An arginine on a loop, just ahead of a short helix, is the most distinctive residue of this site on a bacterial WYL domain-containing protein. The binder facing it is an antibody Fv, with one heavy and one light variable domain. Nothing here has been measured: the structures and the effects on binding are all a model's predictions.

The target sequence is: MLPNTIQLISQAIKEKRCIAVRYHDQRQIRVVEPHAVYTDERGELVMDGYQTRGHSASGRPPPFWRPFRMSKITAVSVLKETFQPRVAEGFSANRLKYRSGLVAIVQDSQPAFAYVYPAQTTEIGPHLPDGLRR

The starting design is: VH: QVQLVQSGAEVKKPGSSVKVSCKASGYTFTSAVIHWVRQAPGQGLEWMGIIDPKDDSTYYNQRFKGRVTITADESTSTAYMELSSLRSEDTAVYYCARDGEFSIVLEYWGQGTLVTVSS VL: DIVMTQTPLSLSVTPGQPASISCRSSQSLVDISGNIELHWYLQKPGQSPQLLIYKVSNRASGVPDRFSGSGSGTDFTLKISRVEAEDVGVYYCMQSRQLPYTFGQGTKLEIK

This is the structural model for those sequences.
């Protein structure tokens, strides 16, 4: 996993900004709306992204949902283009997969954002006493 | 209005299995997770596990050591909890409960299902 | 697992008098969004549990204002300013900060 990948994608999630990524050994760019970063059942970091443009190794045309393994992202840039959470396309923050090992997730309000590291489950987060909406 | 209706009481022998149903109504079944909680006679509440009906993902309390299986059937809006290798200490009321709309809180509860394990 | 410890385990209260129930968690209940995932349930005799207070201090719909919750981090309190006969039952705290979710042992409230 590249240095700063967690920080850059978490920033994009907080700001609701699209990202450009290179994935695996592929040179071509994907444009993705990052919705969540979490650990899966094996402890590996995953980004749930809604890919809107760019390469697909399977040939499936965007848009679609894809879990990106963070370790396989070889380049990332945060774009000026913004997005709104894709609730109509199936996004829900209340999924069980987001309840263990959550690092970042899109929110409708503007609460402060916290990283979750290392040996601890999810955090002692920065305080969000008032700005949090579910 | 959200309603959770559970199957009726059961009497079981040690070593057998029980499967309790929880029929949900009044909301989109896949929009919220379902918990299972039990209560032995005169005792406190014990959280057993959870299912997300959207993708059938589950999490089980390790205290049951693989004896619990939770499933969901979207076509009937029904969740199930199966407890195997029953012992007398599994005698309890078993509840299903649904998350609150805005927080991880057991806002809606079924009526409970008494399971009695005796020889 | 987060251990939830309630004190006292039993209360006997004269009607009209206050009651106070303590709940302590073995770890902080603050999530990444700053929410404190501590909830209180009341189980009246012969009934299913019902939500009383969520996220420390928010009363569920229909809960009288004589019930209040407070606390921070790991120490939480449920207070009843004037106990009434309808308040009898068992009170449970619960954490939903971390799987597996866990309850306190319960506090039985009785009328003298």
């Amino acid at each position: 996993m590249l240095p700063n990948t967690i920080q850059l994608i978490s920033q994009a999630i907080k700001e609701k900004r699209c990202i450009a990524v290179r994935y695996h050994d592929q040179r071509q760019i994907r444009v993705v709306e990052p919705h969540a970063v979490y650990t899966d059942e094996r402890g590996e970091l995953v980004m749930d992204g809604y890919q809107t443009r760019g390469h697909s190794a399977s040939g499936r045309p965007p848009p679609f949902w894809r879990p990106f393994r963070m370790s396989k992202i070889t380049a990332v840039s945060v774009l000026k283009e913004t997005f709104q959470p894709r609730v109509a396309e199936g996004f829900s923050a209340n999924r069980l997969k987001y309840r263990s090992g959550l690092v970042a997730i899109v929110q409708d309000s503007q609460p402060a954002f916290a990283y979750v590291y290392p040996a601890q489950t999810t955090e002692i987060g920065p305080h969000l006493p008032d700005g949090l909406r579910r | 209005q959200v309603q959770l209706v559970q199957s009726g009481a059961e009497v079981k022998k040690p070593g057998s299995s029980v499967k309790v149903s929880c029929k949900a109504s009044g909301y989109t079944f896949t929009s919220a997770v379902i918990h299972w909680v039990r209560q032995a006679p005169g005792q406190g509440l014990e959280w057993m596990g959870i299912i997300d009906p959207k993708d059938d993902s589950t999490y089980y309390n390790q205290r049951f050591k693989g004896r619990v299986t939770i499933t969901a059937d979207e076509s009937t809006s029904t969740a199930y909890m199966e407890l195997s290798s029953l012992r007398s200490e599994d005698t309890a009321v078993y509840y299903c409960a649904r998350d609150g709309e805005f927080s991880i809180v057991l806002e809606y509860w079924g009526q409970g299902t008494l399971v009695t394990v005796s020889s | 697992d987060i251990v939830m410890t309630q004190t006292p385990l039993s209360l006997s209260v004269t009607p009209g008098q206050p009651a106070s129930i303590s709940c302590r968690s073995s770890q902080s209940l603050v999530d990444i969004s700053g929410n404190i995932e501590l909830h209180w349930y009341l189980q009246k005799p012969g009934q299913s549990p019902q939500l009383l207070i969520y996220k420390v201090s928010n009363r569920a719909s229909g809960v009288p204002d004589r019930f209040s919750g407070s606390g921070s981090g790991t120490d939480f309190t449920l207070k009843i300013s004037r106990v009434e006969a309808e308040d009898v039952g068992v009170y449970y705290c619960m954490q939903s900060r971390q799987l597996p979710y866990t309850f306190g042992q319960g506090t039985k409230l009785e009328i003298k």

Numbering runs sequentially along each chain, not by an antibody scheme, and binder residues are marked heavy or light.

That arginine, target Arg95, starts out with a salt bridge to heavy Asp52, hydrogen bonds to the backbone of heavy Thr30 and Ser31, and heavy Lys54 lying alongside. In the helix, target Leu96 meets heavy Ile50 and Asp52, while target Arg99 pairs with heavy Asp99 and rests against heavy Val33 and Ile104. Light Ile32 touches target Leu102, and light Ser33 hydrogen-bonds to target Gln107. This is the first working design, and it stays so until a mutant outranks it.

## Heavy Ala32Tyr

Is the antibody a worse binder after heavy Ala32Tyr? Yes, it is predicted to bind worse than the working design. This CDR-H1 residue only grazes target Arg95, whether it is alanine or tyrosine. The antibody adopts a different pose, which suggests that the large ring disturbs the loop without earning a useful contact.

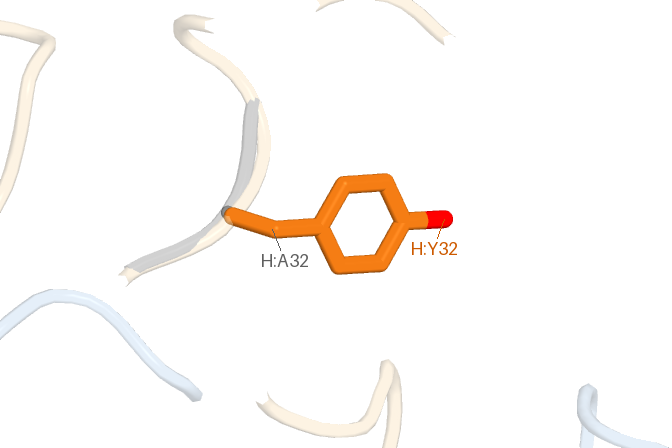
Heavy Ala32Tyr, with the old side chain gray and the new one orange; target residues, blue in these close-ups, are too distant to appear here. In every panel, a dashed line is a polar contact in that particular model; some don't hold up in repeat predictions, and the text doesn't count them.

## Light Ile32Arg

Does light Ile32Arg improve binding to the target? No, the model predicts a regression. In CDR-L1, isoleucine lies against target Leu102, whereas arginine hydrogen-bonds to that residue's backbone, and the pose shifts. A polar bond from a flexible side chain seems a poor exchange for hydrophobic packing.

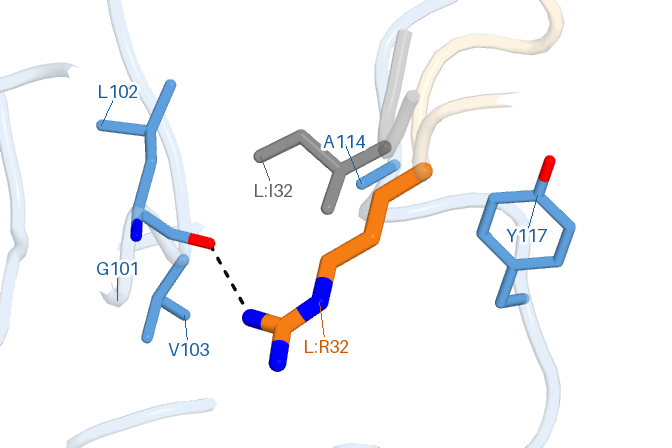
Light Ile32Arg with target Gly101, Leu102, Val103, Ala114 and Tyr117.

## Heavy Asp52Glu + light Ser33Asn

Will the mutant with heavy Asp52Glu + light Ser33Asn bind worse? No, it is expected to bind about equally, and neither mutation is kept. Despite a different pose, the CDR-H2 glutamate preserves the salt bridge to target Arg95 and the hydrogen bond to the backbone of target Leu96, and it leans on both residues. In CDR-L1, asparagine replaces serine's hydrogen bond to target Gln107 with simple packing. The longer acid appears tolerable, although the two mutations could be offsetting each other.

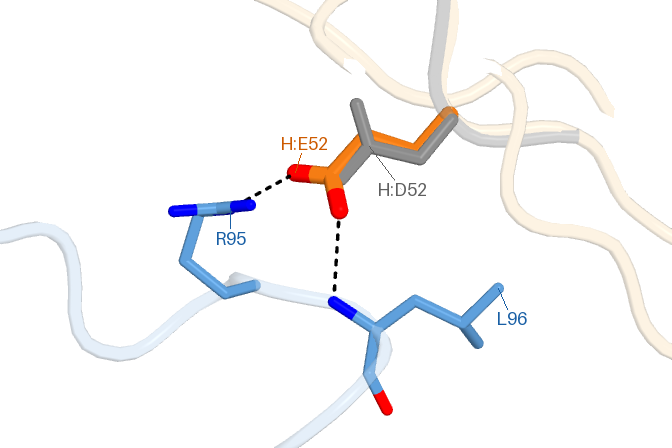
Heavy Asp52Glu with target Arg95 and Leu96.

## Light Asp31Leu

What is the effect of light Asp31Leu on binding? Strongly negative, by prediction. This CDR-L1 aspartate has no lasting contact with the target, yet with leucine the model cannot place the antibody reliably. No lost contact explains this; perhaps the aspartate helps shape the loop that presents light Ile32 and Ser33.

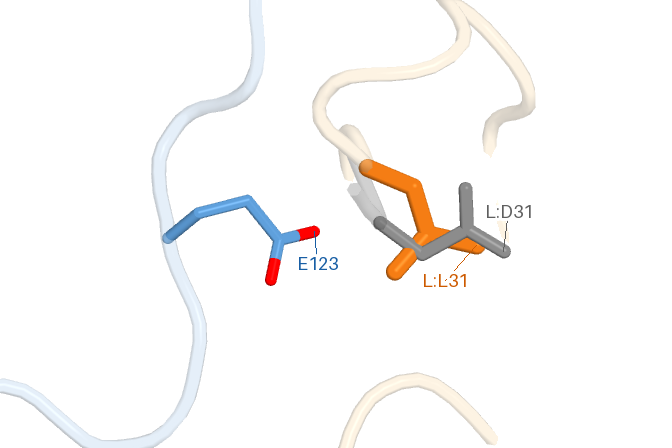
Light Asp31Leu, laid onto the working design's pose, with target Glu123.

## Light Arg97Asn

Does light Arg97Asn leave a worse binder than the working design? Yes, modelled binding is worse. Neither arginine nor asparagine at this CDR-L3 position holds a steady contact with the target, so the contacts leave the loss unexplained.

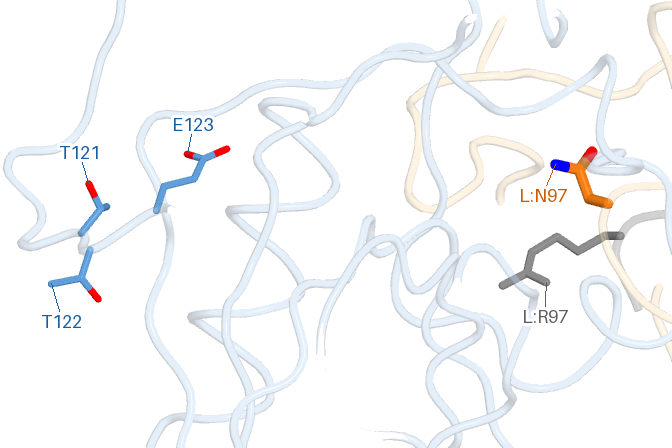
Light Arg97Asn with target Thr121, Thr122 and Glu123.

## Light Asp31Arg + light Leu99Asp

Is light Asp31Arg + light Leu99Asp an improvement? No, it is a large predicted regression. Beforehand, light Asp31 has no regular partner on the target, and light Leu99 in CDR-L3 just brushes target Leu96 and Arg99. An aspartate near that arginine might look attractive, but the mutant has no dependable pose. The blame cannot be divided, though the result echoes the earlier replacement of light Asp31.

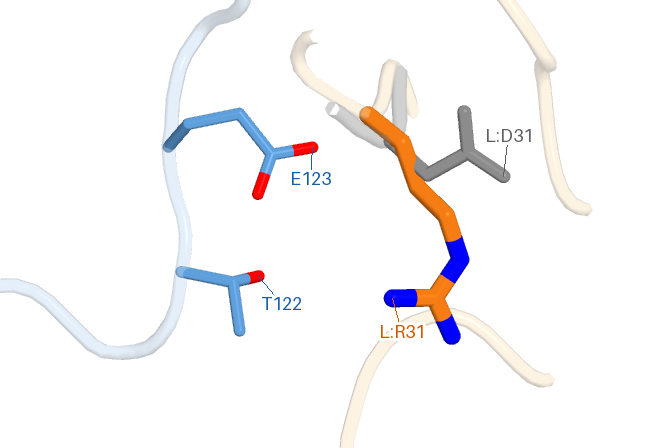
Light Asp31Arg, laid onto the working design's pose, with target Thr122 and Glu123.

## Heavy Glu101Arg + light Gln98Arg

Is heavy Glu101Arg + light Gln98Arg going to bind the target worse? Yes, worse in the model. Heavy Glu101 in CDR-H3 skims target Asn94; in the mutant's different pose, the arginine's backbone hydrogen-bonds to the backbone of target Ala93. Light position 98, in CDR-L3, makes no stable contact either way. Neither new charge finds a salt bridge, and repulsion from this basic site is possible, but neither mutation is tested alone.

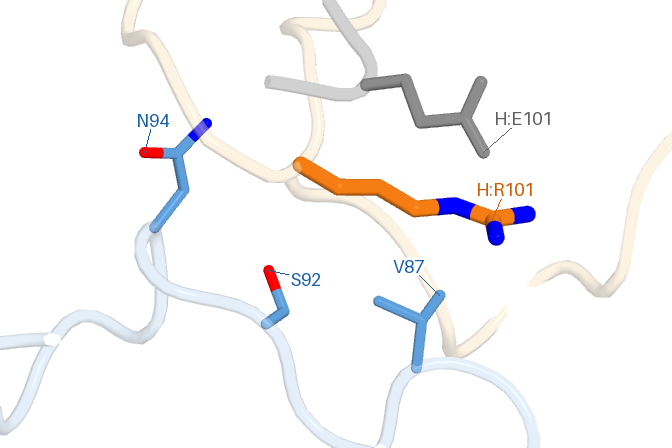
Heavy Glu101Arg with target Val87, Ser92 and Asn94.

## Heavy Phe102Ile

What is the predicted effect of heavy Phe102Ile? Neutral. The pose shifts, but neither the ring nor the branched side chain at this CDR-H3 position engages the target consistently, so there seems little to lose. The working design keeps its phenylalanine.

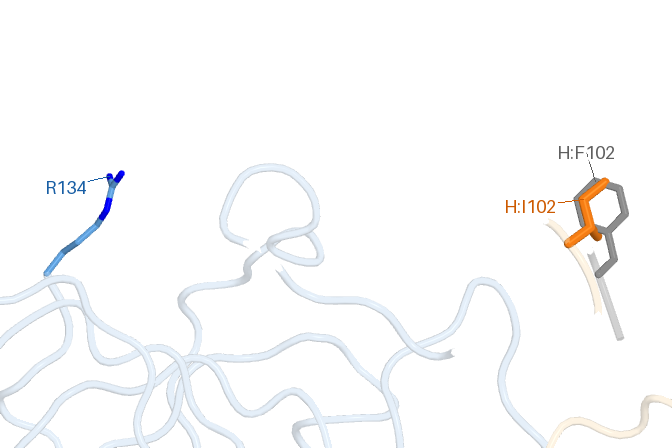
Heavy Phe102Ile with target Arg134.

## Heavy Asp52Met

Is the antibody a poorer binder after heavy Asp52Met? Yes, its predicted binding is far worse. Methionine has no carboxylate to pair with target Arg95 or to take over the hydrogen bond to the backbone of target Leu96, and no convincing pose emerges. Since glutamate preserves both interactions, the acidic group probably matters more than the exact length.

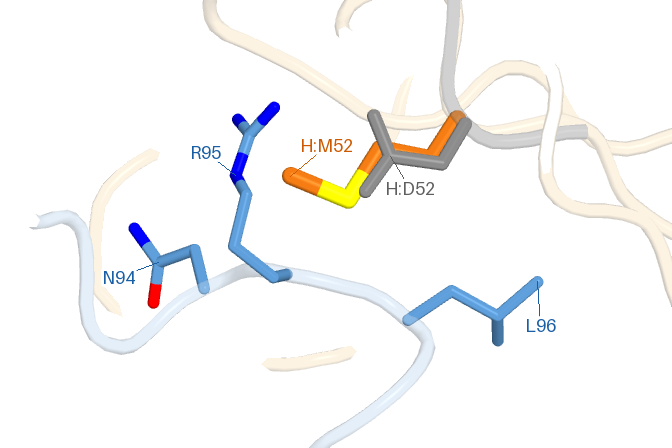
Heavy Asp52Met, laid onto the working design's pose, with target Asn94, Arg95 and Leu96.

## Heavy Phe102Asp

Does heavy Phe102Asp represent an improvement? No; computed binding is neither better nor worse, and the mutation is set aside. Aspartate, like phenylalanine, finds no steady partner here. Adding an acid apparently gains nothing by itself, even against a site rich in basic residues.

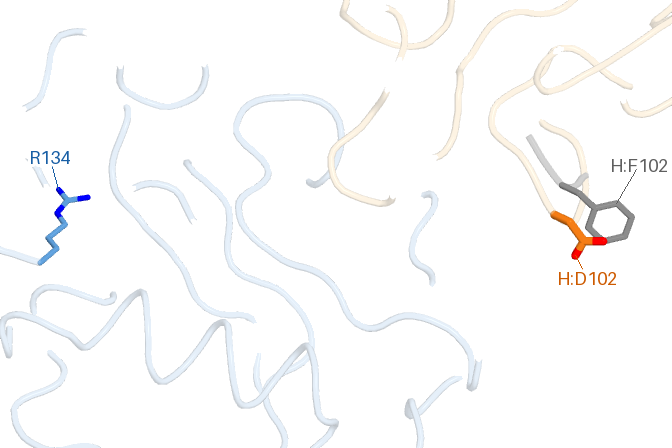
Heavy Phe102Asp with target Arg134.

## Light Gly34Pro

Will the light Gly34Pro mutant bind worse? Yes, far worse, according to the prediction. The glycine makes no persistent target contact, but directly follows light Ile32 and Ser33, which do. With proline, the model cannot settle on a complex. Glycine allows backbone angles that proline forbids, so a distorted CDR-L1 is a plausible cause.

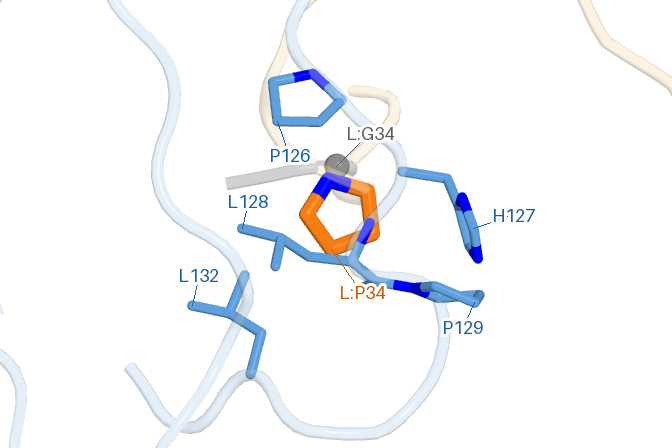
Light Gly34Pro, laid onto the working design's pose, with target Pro126, His127, Leu128, Pro129 and Leu132.

## Light Glu37Gln

What effect does light Glu37Gln have on binding? A positive one in the model, and this mutant becomes the working design. The mutation removes a negative charge from CDR-L1 while keeping nearly the same shape. Neither side chain touches the target steadily, so no direct contact accounts for the gain. The pose shifts, hinting at an indirect effect on how the loops sit.

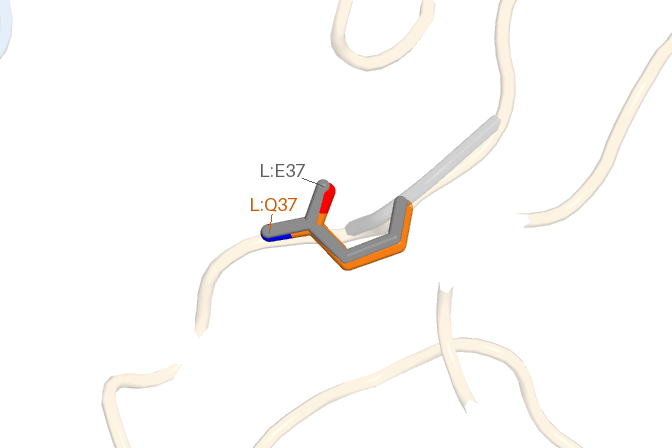
Light Glu37Gln, with no target residue near enough to be drawn.

## Heavy Ile104Glu

With heavy Ile104Glu added, is the binder worse than the working design, which now carries light Glu37Gln? No, it is predicted to bind about the same, and the mutation is not kept. The CDR-H3 isoleucine rests against target Arg99, while glutamate forms no lasting contact, despite its complementary charge. The pose shifts, and heavy Glu101 loses a backbone hydrogen bond to target Asn94. These contacts may be minor, or the shift may compensate for them.

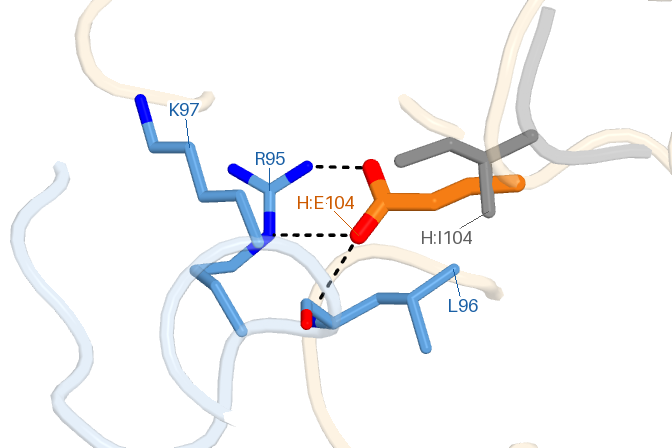
Heavy Ile104Glu with target Arg95, Leu96 and Lys97.

## Heavy Asp52Lys

Does heavy Asp52Lys improve on the working design? No, the prediction is a severe regression. Lysine puts a positive charge where aspartate pairs with target Arg95, and it cannot accept the hydrogen bond from the backbone of target Leu96. As with methionine, no trustworthy pose results. Losing the acid is the likely common cause, with repulsion perhaps adding to it here.

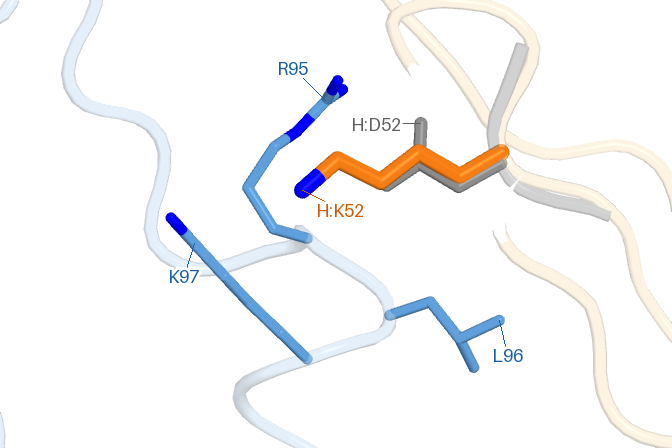
Heavy Asp52Lys, laid onto the working design's pose, with target Arg95, Leu96 and Lys97.

## Heavy Ser57Lys + heavy Phe102Ser

Is the mutant with heavy Ser57Lys + heavy Phe102Ser going to bind worse? No, it is predicted to bind better, and both mutations join the working design. In CDR-H2, heavy Ser57 scarcely reaches target Leu96; in a different pose, lysine forms a salt bridge with target Glu41 and lies against target Lys97. Heavy Phe102 has only a glancing contact with target Asn94 in the preceding design, and serine has no steady one. The new salt bridge is an appealing explanation, given the neutral results at heavy position 102, but no mutant separates the two mutations.

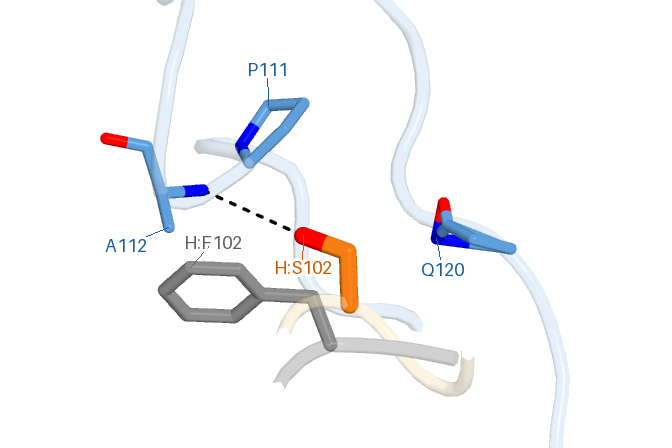
Heavy Phe102Ser with target Pro111, Ala112 and Gln120.

## The resulting design

Which design ranks highest overall? The one carrying light Glu37Gln + heavy Ser57Lys + heavy Phe102Ser. It is predicted to bind far better than the start, and its interface is modelled with moderate confidence.

Its sequence is: VH: QVQLVQSGAEVKKPGSSVKVSCKASGYTFTSAVIHWVRQAPGQGLEWMGIIDPKDDKTYYNQRFKGRVTITADESTSTAYMELSSLRSEDTAVYYCARDGESSIVLEYWGQGTLVTVSS VL: DIVMTQTPLSLSVTPGQPASISCRSSQSLVDISGNIQLHWYLQKPGQSPQLLIYKVSNRASGVPDRFSGSGSGTDFTLKISRVEAEDVGVYYCMQSRQLPYTFGQGTKLEIK

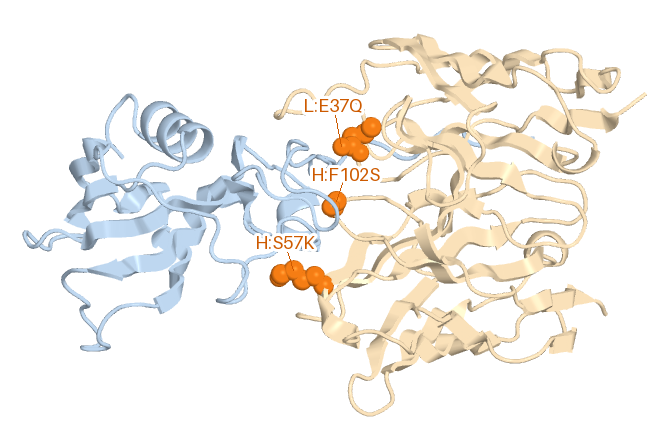
The whole final complex, with the target pale blue, the binder pale orange and the side chains that differ from the start as orange spheres.

## What the target wants

What do the predictions favor? Most clearly, an acid at heavy position 52, facing target Arg95 and the backbone of target Leu96. Around it, the backbone of heavy Thr30 and Ser31 and the side chain of heavy Lys54 hold the arginine, while hydrophobic heavy Ile50 covers the leucine. Target Arg99 takes another acid, heavy Asp99, with packing from heavy Val33 and light Leu99 and a hydrogen bond from light Tyr101. Heavy Ser103 and light Ser33 hydrogen-bond to target Asn94 and Gln107, respectively. These supporting roles come from the modelled structure and are not tested singly.

The predictions also favor hydrophobic isoleucine at light position 32, against target Leu102, Val103 and Ala104, and neutral glutamine at light position 37. Lysine at heavy position 57, reaching target Glu41, is favored together with serine at heavy position 102. Heavy positions 102 and 104 tolerate the replacements tried.

They disfavor a nonpolar or basic residue at heavy position 52, a bulky ring at heavy position 32, arginine at light position 32, and paired arginines at heavy position 101 and light position 98. They also favor leaving light Asp31, Gly34 and Arg97 in place, even though none has a steady hold on the target.